# Minibinder variants against an Enterococcus bacteriocin immunity protein

Target, the Enterococcus bacteriocin immunity protein: MDKESKQLVHALYNSLGSNHEENYVELKEVLMKVYKKLDKPINDDLVMSRLVNYIYFKNLTQKLKFTEEQNQIITKMNEIAKTAGVNNAYKGYLGSVSQFD

Starting binder: PSREEAERILRRVLALLKDEGDPAKQNVLVTVVRAILDEMPELKEEHAELLAEVMKEVLRENPEIAKNLHLPNKAREFKELVVERLRKRLGQ

Modelled complex:
Amino acid sequence: MDKESKQLVHALYNSLGSNHEENYVELKEVLMKVYKKLDKPINDDLVMSRLVNYIYFKNLTQKLKFTEEQNQIITKMNEIAKTAGVNNAYKGYLGSVSQFD
Amino acid sequence: PSREEAERILRRVLALLKDEGDPAKQNVLVTVVRAILDEMPELKEEHAELLAEVMKEVLRENPEIAKNLHLPNKAREFKELVVERLRKRLGQ
């Protein structure tokens, strides 16, 4: 059984289906990179904070839109991320894929 | 604004809003401010207090948004209302 952070990332990935629009394809790439990072015994809060900030920023700039199911998944991700410091949000582009390399 | 100016605006706005949130709300507020500064490049450090004031006004007027800022769609509604009001206050 995967930990909750991995389960949420997997659920969001599956919910995107086969959407070919560039921003959704990019989000699926980001989710795959995060899923691999979560296989390690790391600070999940930091990785999830960067992911949630990426998702919110893409939604706020109208590049992504989410269904109610997806909003619920993202809300649970944000609960895991809430202990990450505000300082992570000041760094770099929030919409950068490379932060997940 | 430049990246450095945007960071100064963000820090000042968050200081002015510090009574508004737990840590989860602060992360959302950070992303909202950064999206506003991306959308309105004419904003400068002198507008930080106005931005904070407008954000407070929108939150007071819209308790459902304030309660649910953690939802991505509500954060977008919030950003849109703030931008709309800022443009009016700036005479646009």
């Amino acid at each position: 059984m995967d930990k909750e952070s991995k389960q949420l990332v997997h659920a969001l990935y599956n919910s995107l289906g086969s959407n070919h629009e560039e921003n959704y394809v990019e989000l699926k790439e980001v989710l795959m990179k995060v899923y691999k990072k979560l296989d390690k015994p790391i600070n999940d809060d930091l990785v999830m904070s960067r992911l949630v900030n990426y998702i919110y920023f893409k939604n706020l700039t109208q590049k992504l839109k989410f269904t109610e199911e997806q909003n619920q998944i993202i809300t649970k991700m944000n609960e895991i991320a809430k202990t990450a410091g505000v300082n992570n949000a000041y760094k770099g582009y929030l919409g950068s894929v490379s932060q997940f390399d | 604004p430049s990246r450095e100016e945007a960071e100064r605006i963000l820090r000042r706005v968050l200081a002015l809003l510090k009574d508004e949130g737990d840590p989860a709300k602060q992360n959302v507020l950070v992303t909202v401010v950064r999206a506003i500064l991306d959308e309105m490049p004419e904003l400068k450090e002198e507008h930080a207090e106005l931005l904070a004031e407008v954000m407070k006004e929108v939150l007071r007027e819209n308790p459902e948004i304030a309660k649910n800022l953690h939802l991505p769609n509500k954060a977008r509604e919030f950003k849109e209302l703030v931008v709309e009001r800022l443009r009016k206050r700036l005479g646009q």

All structures and binding effects described here, however plausible, were predicted rather than measured.

## 1. T31S and P72Y

In the starting binder, the first reference, Thr31 of helix 2 lay against target Asn53 and Tyr56. Pro72 of helix 5 met target Tyr56, Asn71 and Ile74, and its backbone hydrogen-bonded to Asn59. The variant ranked lower and was dropped. No reliable bound arrangement emerged, so contacts could not explain the result.

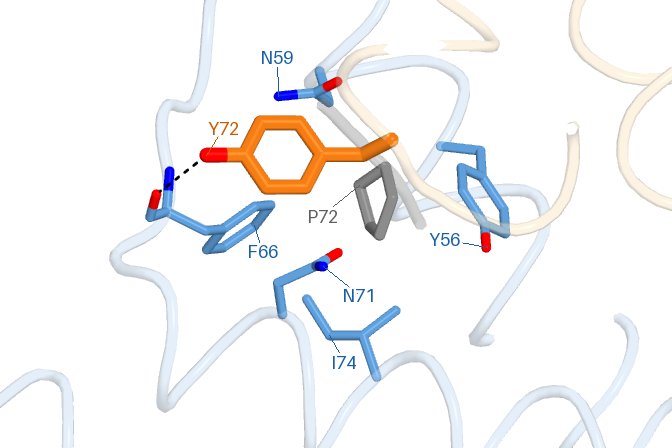
P72Y, with the old side chain in gray, the new one in orange, and target residues including Tyr56, Asn71 and Ile74 in blue. Throughout, dashed lines are the polar contacts of just the one model drawn; the discussion ignores those that don't recur across predictions.

## 2. L14Y and K79F

Leu14 in binder helix 1 touched target Tyr90, while Lys79 in helix 5 rested on target Leu60 and hydrogen-bonded to its backbone. The pair was expected to enhance affinity and became the reference. Tyr14 now reached target Val86, and Phe79 stayed on Leu60 without the hydrogen bond. Better burial of these nonpolar side chains may have helped, though neither mutation was tested alone.

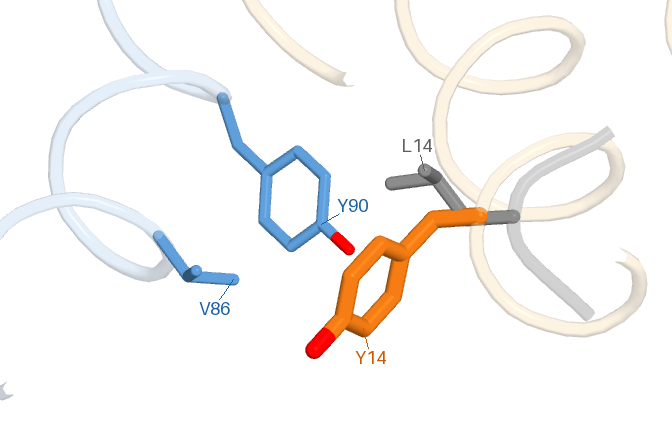
L14Y beside target Val86 and Tyr90.

## 3. Y14L and F79M

Binder Tyr14 and Phe79 covered target Val86 and Leu60, respectively. Replacing both gave a lower-ranking variant, and the reference stood. The complex could not be modelled with confidence, leaving the cause unclear.

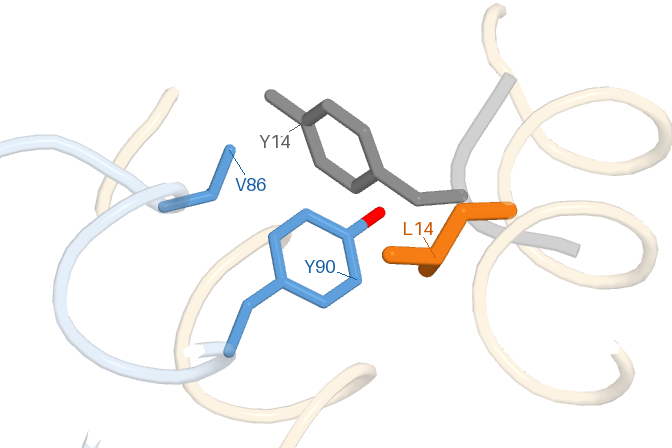
Y14L with target Val86 and Tyr90.

## 4. N27F, V28M and V32M

Along binder helix 2, Asn27 only grazed the target around Asn53, Asn78 and Val86, while Val28 met target Tyr56 and Val32 met Leu60. These mutations were expected to reduce affinity and were not kept. Phe27 lay against target Asn53, Val86 and Ala89, and both methionines retained the valines' partners. Binder Arg34, however, lost its hydrogen bond to the target Ala89 backbone. The added bulk may have disturbed how the helix sat.

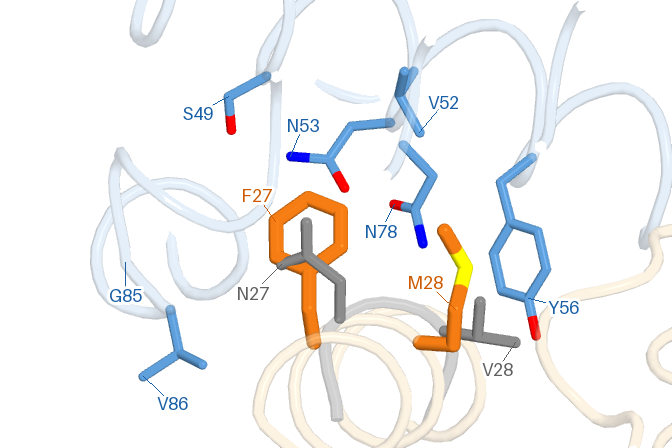
N27F and V28M near target Asn53, Tyr56, Asn78 and Val86.

## 5. H70T

His70, in the binder loop before helix 5, touched target Thr75 and hydrogen-bonded through its backbone to target Tyr56. This single mutation ranked far higher and was carried forward. The Thr70 backbone bonded to both Tyr56 and Thr75. Binder Leu71 and Asn73 gained contacts with target Asn71, and binder Asn27 gained a hydrogen bond to target Asn78. The smaller side chain probably let the loop settle where its main chain could pair with polar target groups.

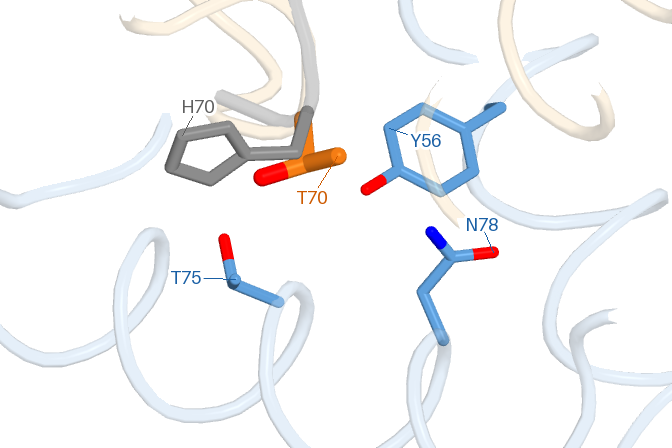
H70T among target Tyr56, Thr75 and Asn78.

## 6. E7F and N73L

Glu7 in binder helix 1 skimmed target Tyr90 and Lys91. Asn73 in helix 5 hydrogen-bonded to the target Phe66 backbone and engaged target Asn71 through packing and its own backbone. The variant ranked below the reference and was set aside. Phe7 and Leu73 both scarcely reached the target. Losing the polar contacts at position 73, with no real packing in return, was the likelier cost.

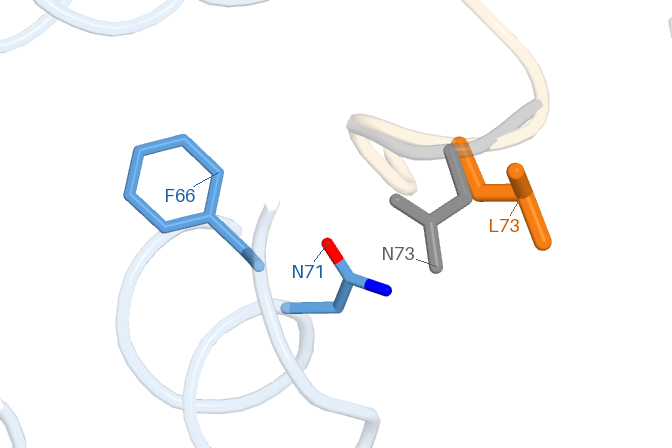
N73L next to target Phe66 and Asn71.

## 7. T31Q and P72Q

Binder Thr31 sat against target Tyr56 and Phe57, and binder Pro72 nestled among target Tyr56, Phe66, Asn71 and Ile74. The glutamines were expected to reduce affinity sharply, so the reference remained. Gln31 hydrogen-bonded to target Asn53 and Gln72 to target Asn59, but binder Asn27 and Arg34 lost their bonds to the target backbone at Val86 and Gly92. Burying long polar side chains on this largely aromatic surface may have cost more than the new bonds repaid.

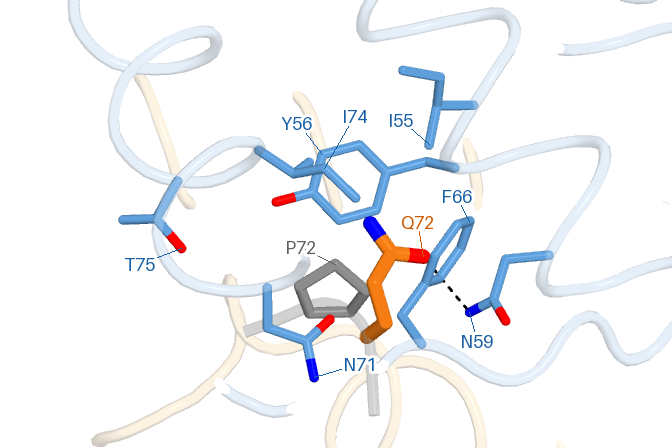
P72Q among target Tyr56, Asn59, Phe66, Asn71 and Ile74.

## 8. R11K, V30I and R76L

Binder Arg11 (helix 1) touched target Tyr90, and Val30 (helix 2) touched Ala89. Arg76 (helix 5) lay on target Lys63 and hydrogen-bonded to the Leu64 backbone. The ranking was essentially unchanged, and the reference was retained. Lys11 kept target Tyr90, Ile30 moved to Val86, and Leu76 met Leu60, Lys63 and Lys65. New packing at position 76 may have offset the lost hydrogen bond.

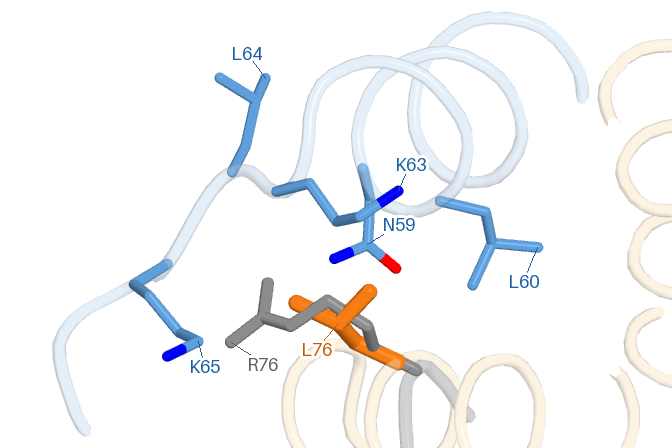
R76L near target Leu60, Lys63, Leu64 and Lys65.

## 9. Y14K and L71K

Binder Tyr14 contacted target Val86, and Leu71 in the binder loop leaned on target Asn71. With lysines at both positions, the variant ranked lower and was discarded. Lys71 formed a salt bridge with target Glu68, but Lys14 only brushed target Asn88, and binder Leu10 and Arg11 came away from Tyr90. The salt bridge apparently did not make up for looser packing along helix 1.

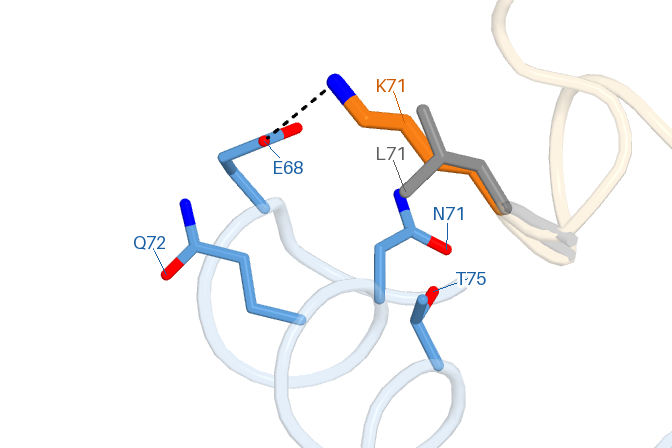
L71K with target Glu68, Asn71, Gln72 and Thr75.

## 10. P23E, N27T and R34Y

In binder helix 2, Pro23 touched target Lys82, and Asn27 hydrogen-bonded to target Asn78 and the Val86 backbone. Arg34 bonded to the target backbone at Ala89 and Gly92 and rested on Leu94. Affinity was expected to fall, and none of the mutations was kept. Glu23 hardly reached the target, and Thr27 touched Asn78 without hydrogen bonding. Tyr34 added packing on target Phe57 and Ala89 but lost the Gly92 bond. A thinner hydrogen-bond network was a plausible cause.

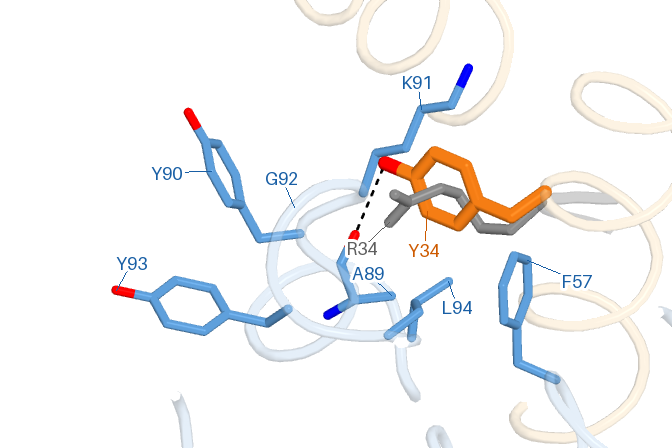
R34Y beside target Phe57, Ala89, Gly92 and Leu94.

## 11. E7M, P23Y and N73L

Binder Glu7 lay at the fringe of target Tyr90 and Lys91, Pro23 met target Lys82, and Asn73 bonded to target Phe66 and Asn71. This combination ranked lower, leaving the reference in place. Met7 found no lasting partner, Tyr23 met target Thr83, and Leu73 made only glancing contact. Binder Pro72 and Arg76 also lost contacts, as in variant 6, suggesting that the shared N73L loosened helix 5.

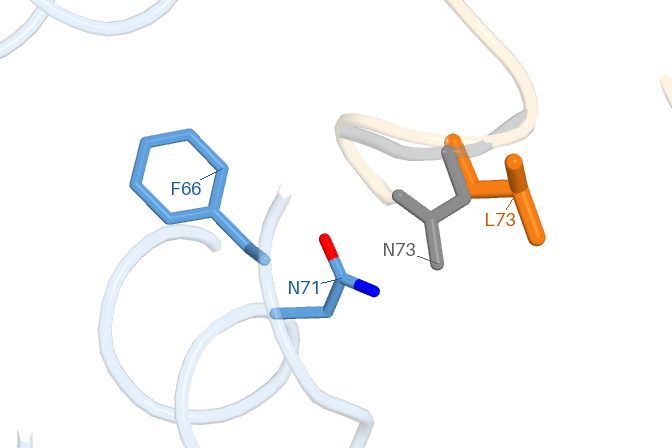
N73L with target Phe66 and Asn71.

## 12. T31V, N73D and R76L

Binder Thr31 lay on target Tyr56 and Phe57, Asn73 bonded to target Phe66 and Asn71, and Arg76 engaged target Lys63 and Leu64. The variant ranked higher and became the reference. Val31 kept both aromatic partners and added target Asn53 and Leu94. Asp73 traded the Phe66 bond for a further hydrogen bond to target Asn71, and Leu76 met target Leu60 and Lys63. Valine, shaped like threonine but lacking its hydroxyl, plausibly suited the nonpolar patch, although no mutation could be credited alone.

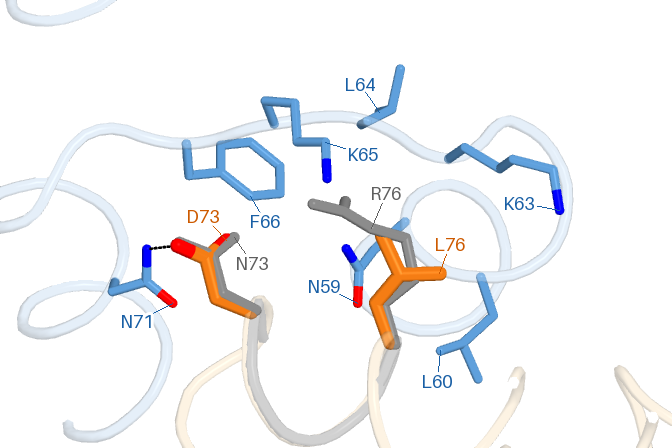
R76L and N73D near target Leu60, Lys63, Phe66 and Asn71.

## 13. V31E and P72Q

Binder Val31 was surrounded by target Asn53, Tyr56, Phe57 and Leu94, and binder Pro72 by target Tyr56, Phe66, Asn71 and Ile74. The mutations were expected to reduce affinity greatly and were dropped. No dependable model of the complex was obtained. Placing charged and polar groups in mostly nonpolar sites was a likely penalty, inferred from chemistry alone.

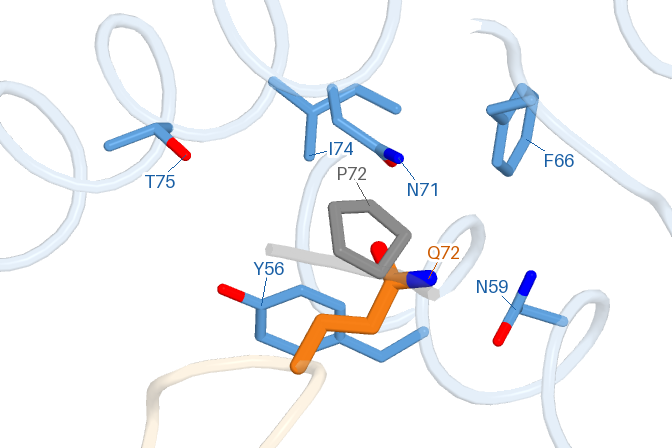
P72Q with target Tyr56, Phe66, Asn71 and Ile74.

## 14. T70H and P72L

The backbone of binder Thr70 bonded to target Tyr56 and Thr75, while Pro72 occupied the site lined by target Tyr56, Phe66, Asn71 and Ile74. The variant ranked far lower, and the reference held. His70 lost the Thr75 bond, Leu72 touched target Asn59 instead of Asn71, and binder Ala24 and Asn27 lost their bonds to target Asn78. Reversing H70T probably contributed, and the larger leucine may have added to the loss.

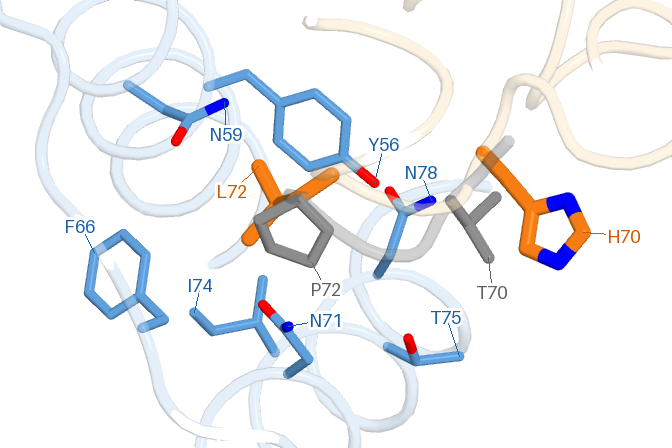
P72L and T70H among target Tyr56, Asn59, Phe66, Thr75 and Asn78.

## 15. L10S, Y14E and F79L

Binder Leu10, Tyr14 and Phe79 touched target Tyr90, Val86 and Leu60, respectively. Predicted affinity stayed about level, and the mutations were not adopted. Ser10 still met target Tyr90, Glu14 packed against and hydrogen-bonded to it, and Leu79 kept Leu60. Binder Glu39 gained a salt bridge with target Lys63. These contacts may have compensated for the lost aromatic rings.

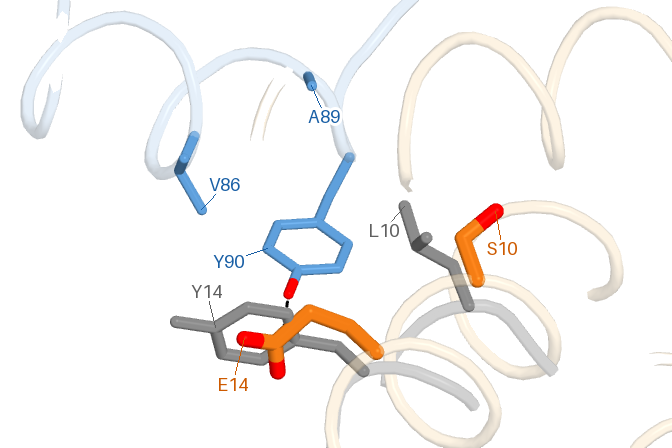
Y14E and L10S beside target Val86, Ala89 and Tyr90.

## 16. Y14L and R34V

Binder Tyr14 rested on target Val86, and binder Arg34 bonded to the target backbone at Ala89 and Gly92 while lying against Leu94. This pair ranked far below the reference and was not kept. The binder shifted on the target, leaving Leu14 without a stable partner and Val34 against target Tyr90. Binder Asn27 lost its bonds to target Asn53 and Asn78. A valine side chain cannot donate hydrogen bonds, so R34V may have removed an anchor, though Y14L could also have mattered.

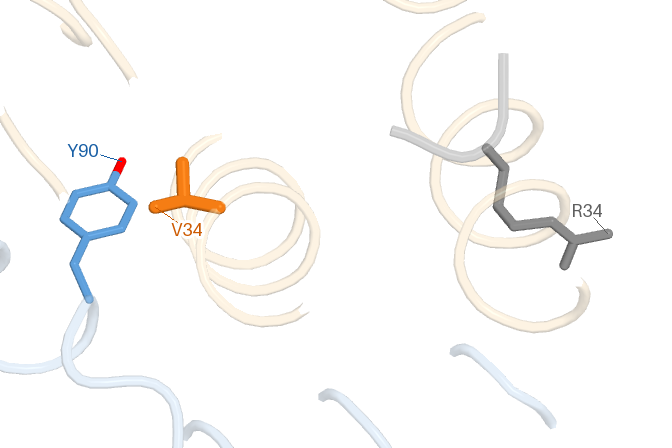
R34V near target Tyr90, with the old binder superimposed on the new pose.

## What the predictions favored

Variant 12 was the best design, ranking far higher than the start and giving a confidently predicted interface. It carried L14Y, T31V, H70T, N73D, R76L and K79F.

Final binder: PSREEAERILRRVYALLKDEGDPAKQNVLVVVVRAILDEMPELKEEHAELLAEVMKEVLRENPEIAKNLTLPDKALEFFELVVERLRKRLGQ

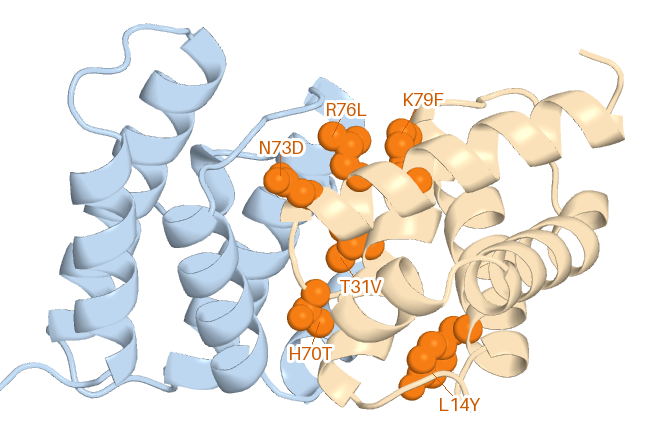
The final complex, with the target in pale blue, the binder in pale orange and side chains that differ from the start as orange spheres.

The predictions favored compact nonpolar side chains over target Tyr56, Phe57 and Leu60, supplied by binder Val28, Val31, Val32 and Ala35, with Leu76 and Phe79 also covering Leu60. They favored threonine at binder position 70, the only mutation tested alone, and proline at 72. Every variant replacing that proline ranked lower or far lower, though always with another mutation present.

Around this core, they favored hydrogen bonding: asparagine or aspartate at binder position 73 facing target Asn71, asparagine at 27 facing target Asn78, and arginine at 34 reaching the target backbone at Ala89 and Gly92. Binder positions 10, 14 and 79 allowed some latitude, provided that helix 1 stayed against target Val86 or Tyr90 and Leu60 remained covered.

The variants they disfavored carried long polar or charged side chains at binder positions 31 and 72, added bulk across 27, 28 and 32, leucine at 73, leucine or lysine at 14, or a replacement for Arg34. A new hydrogen bond or salt bridge did not ensure higher predicted affinity when established contacts were lost along with it.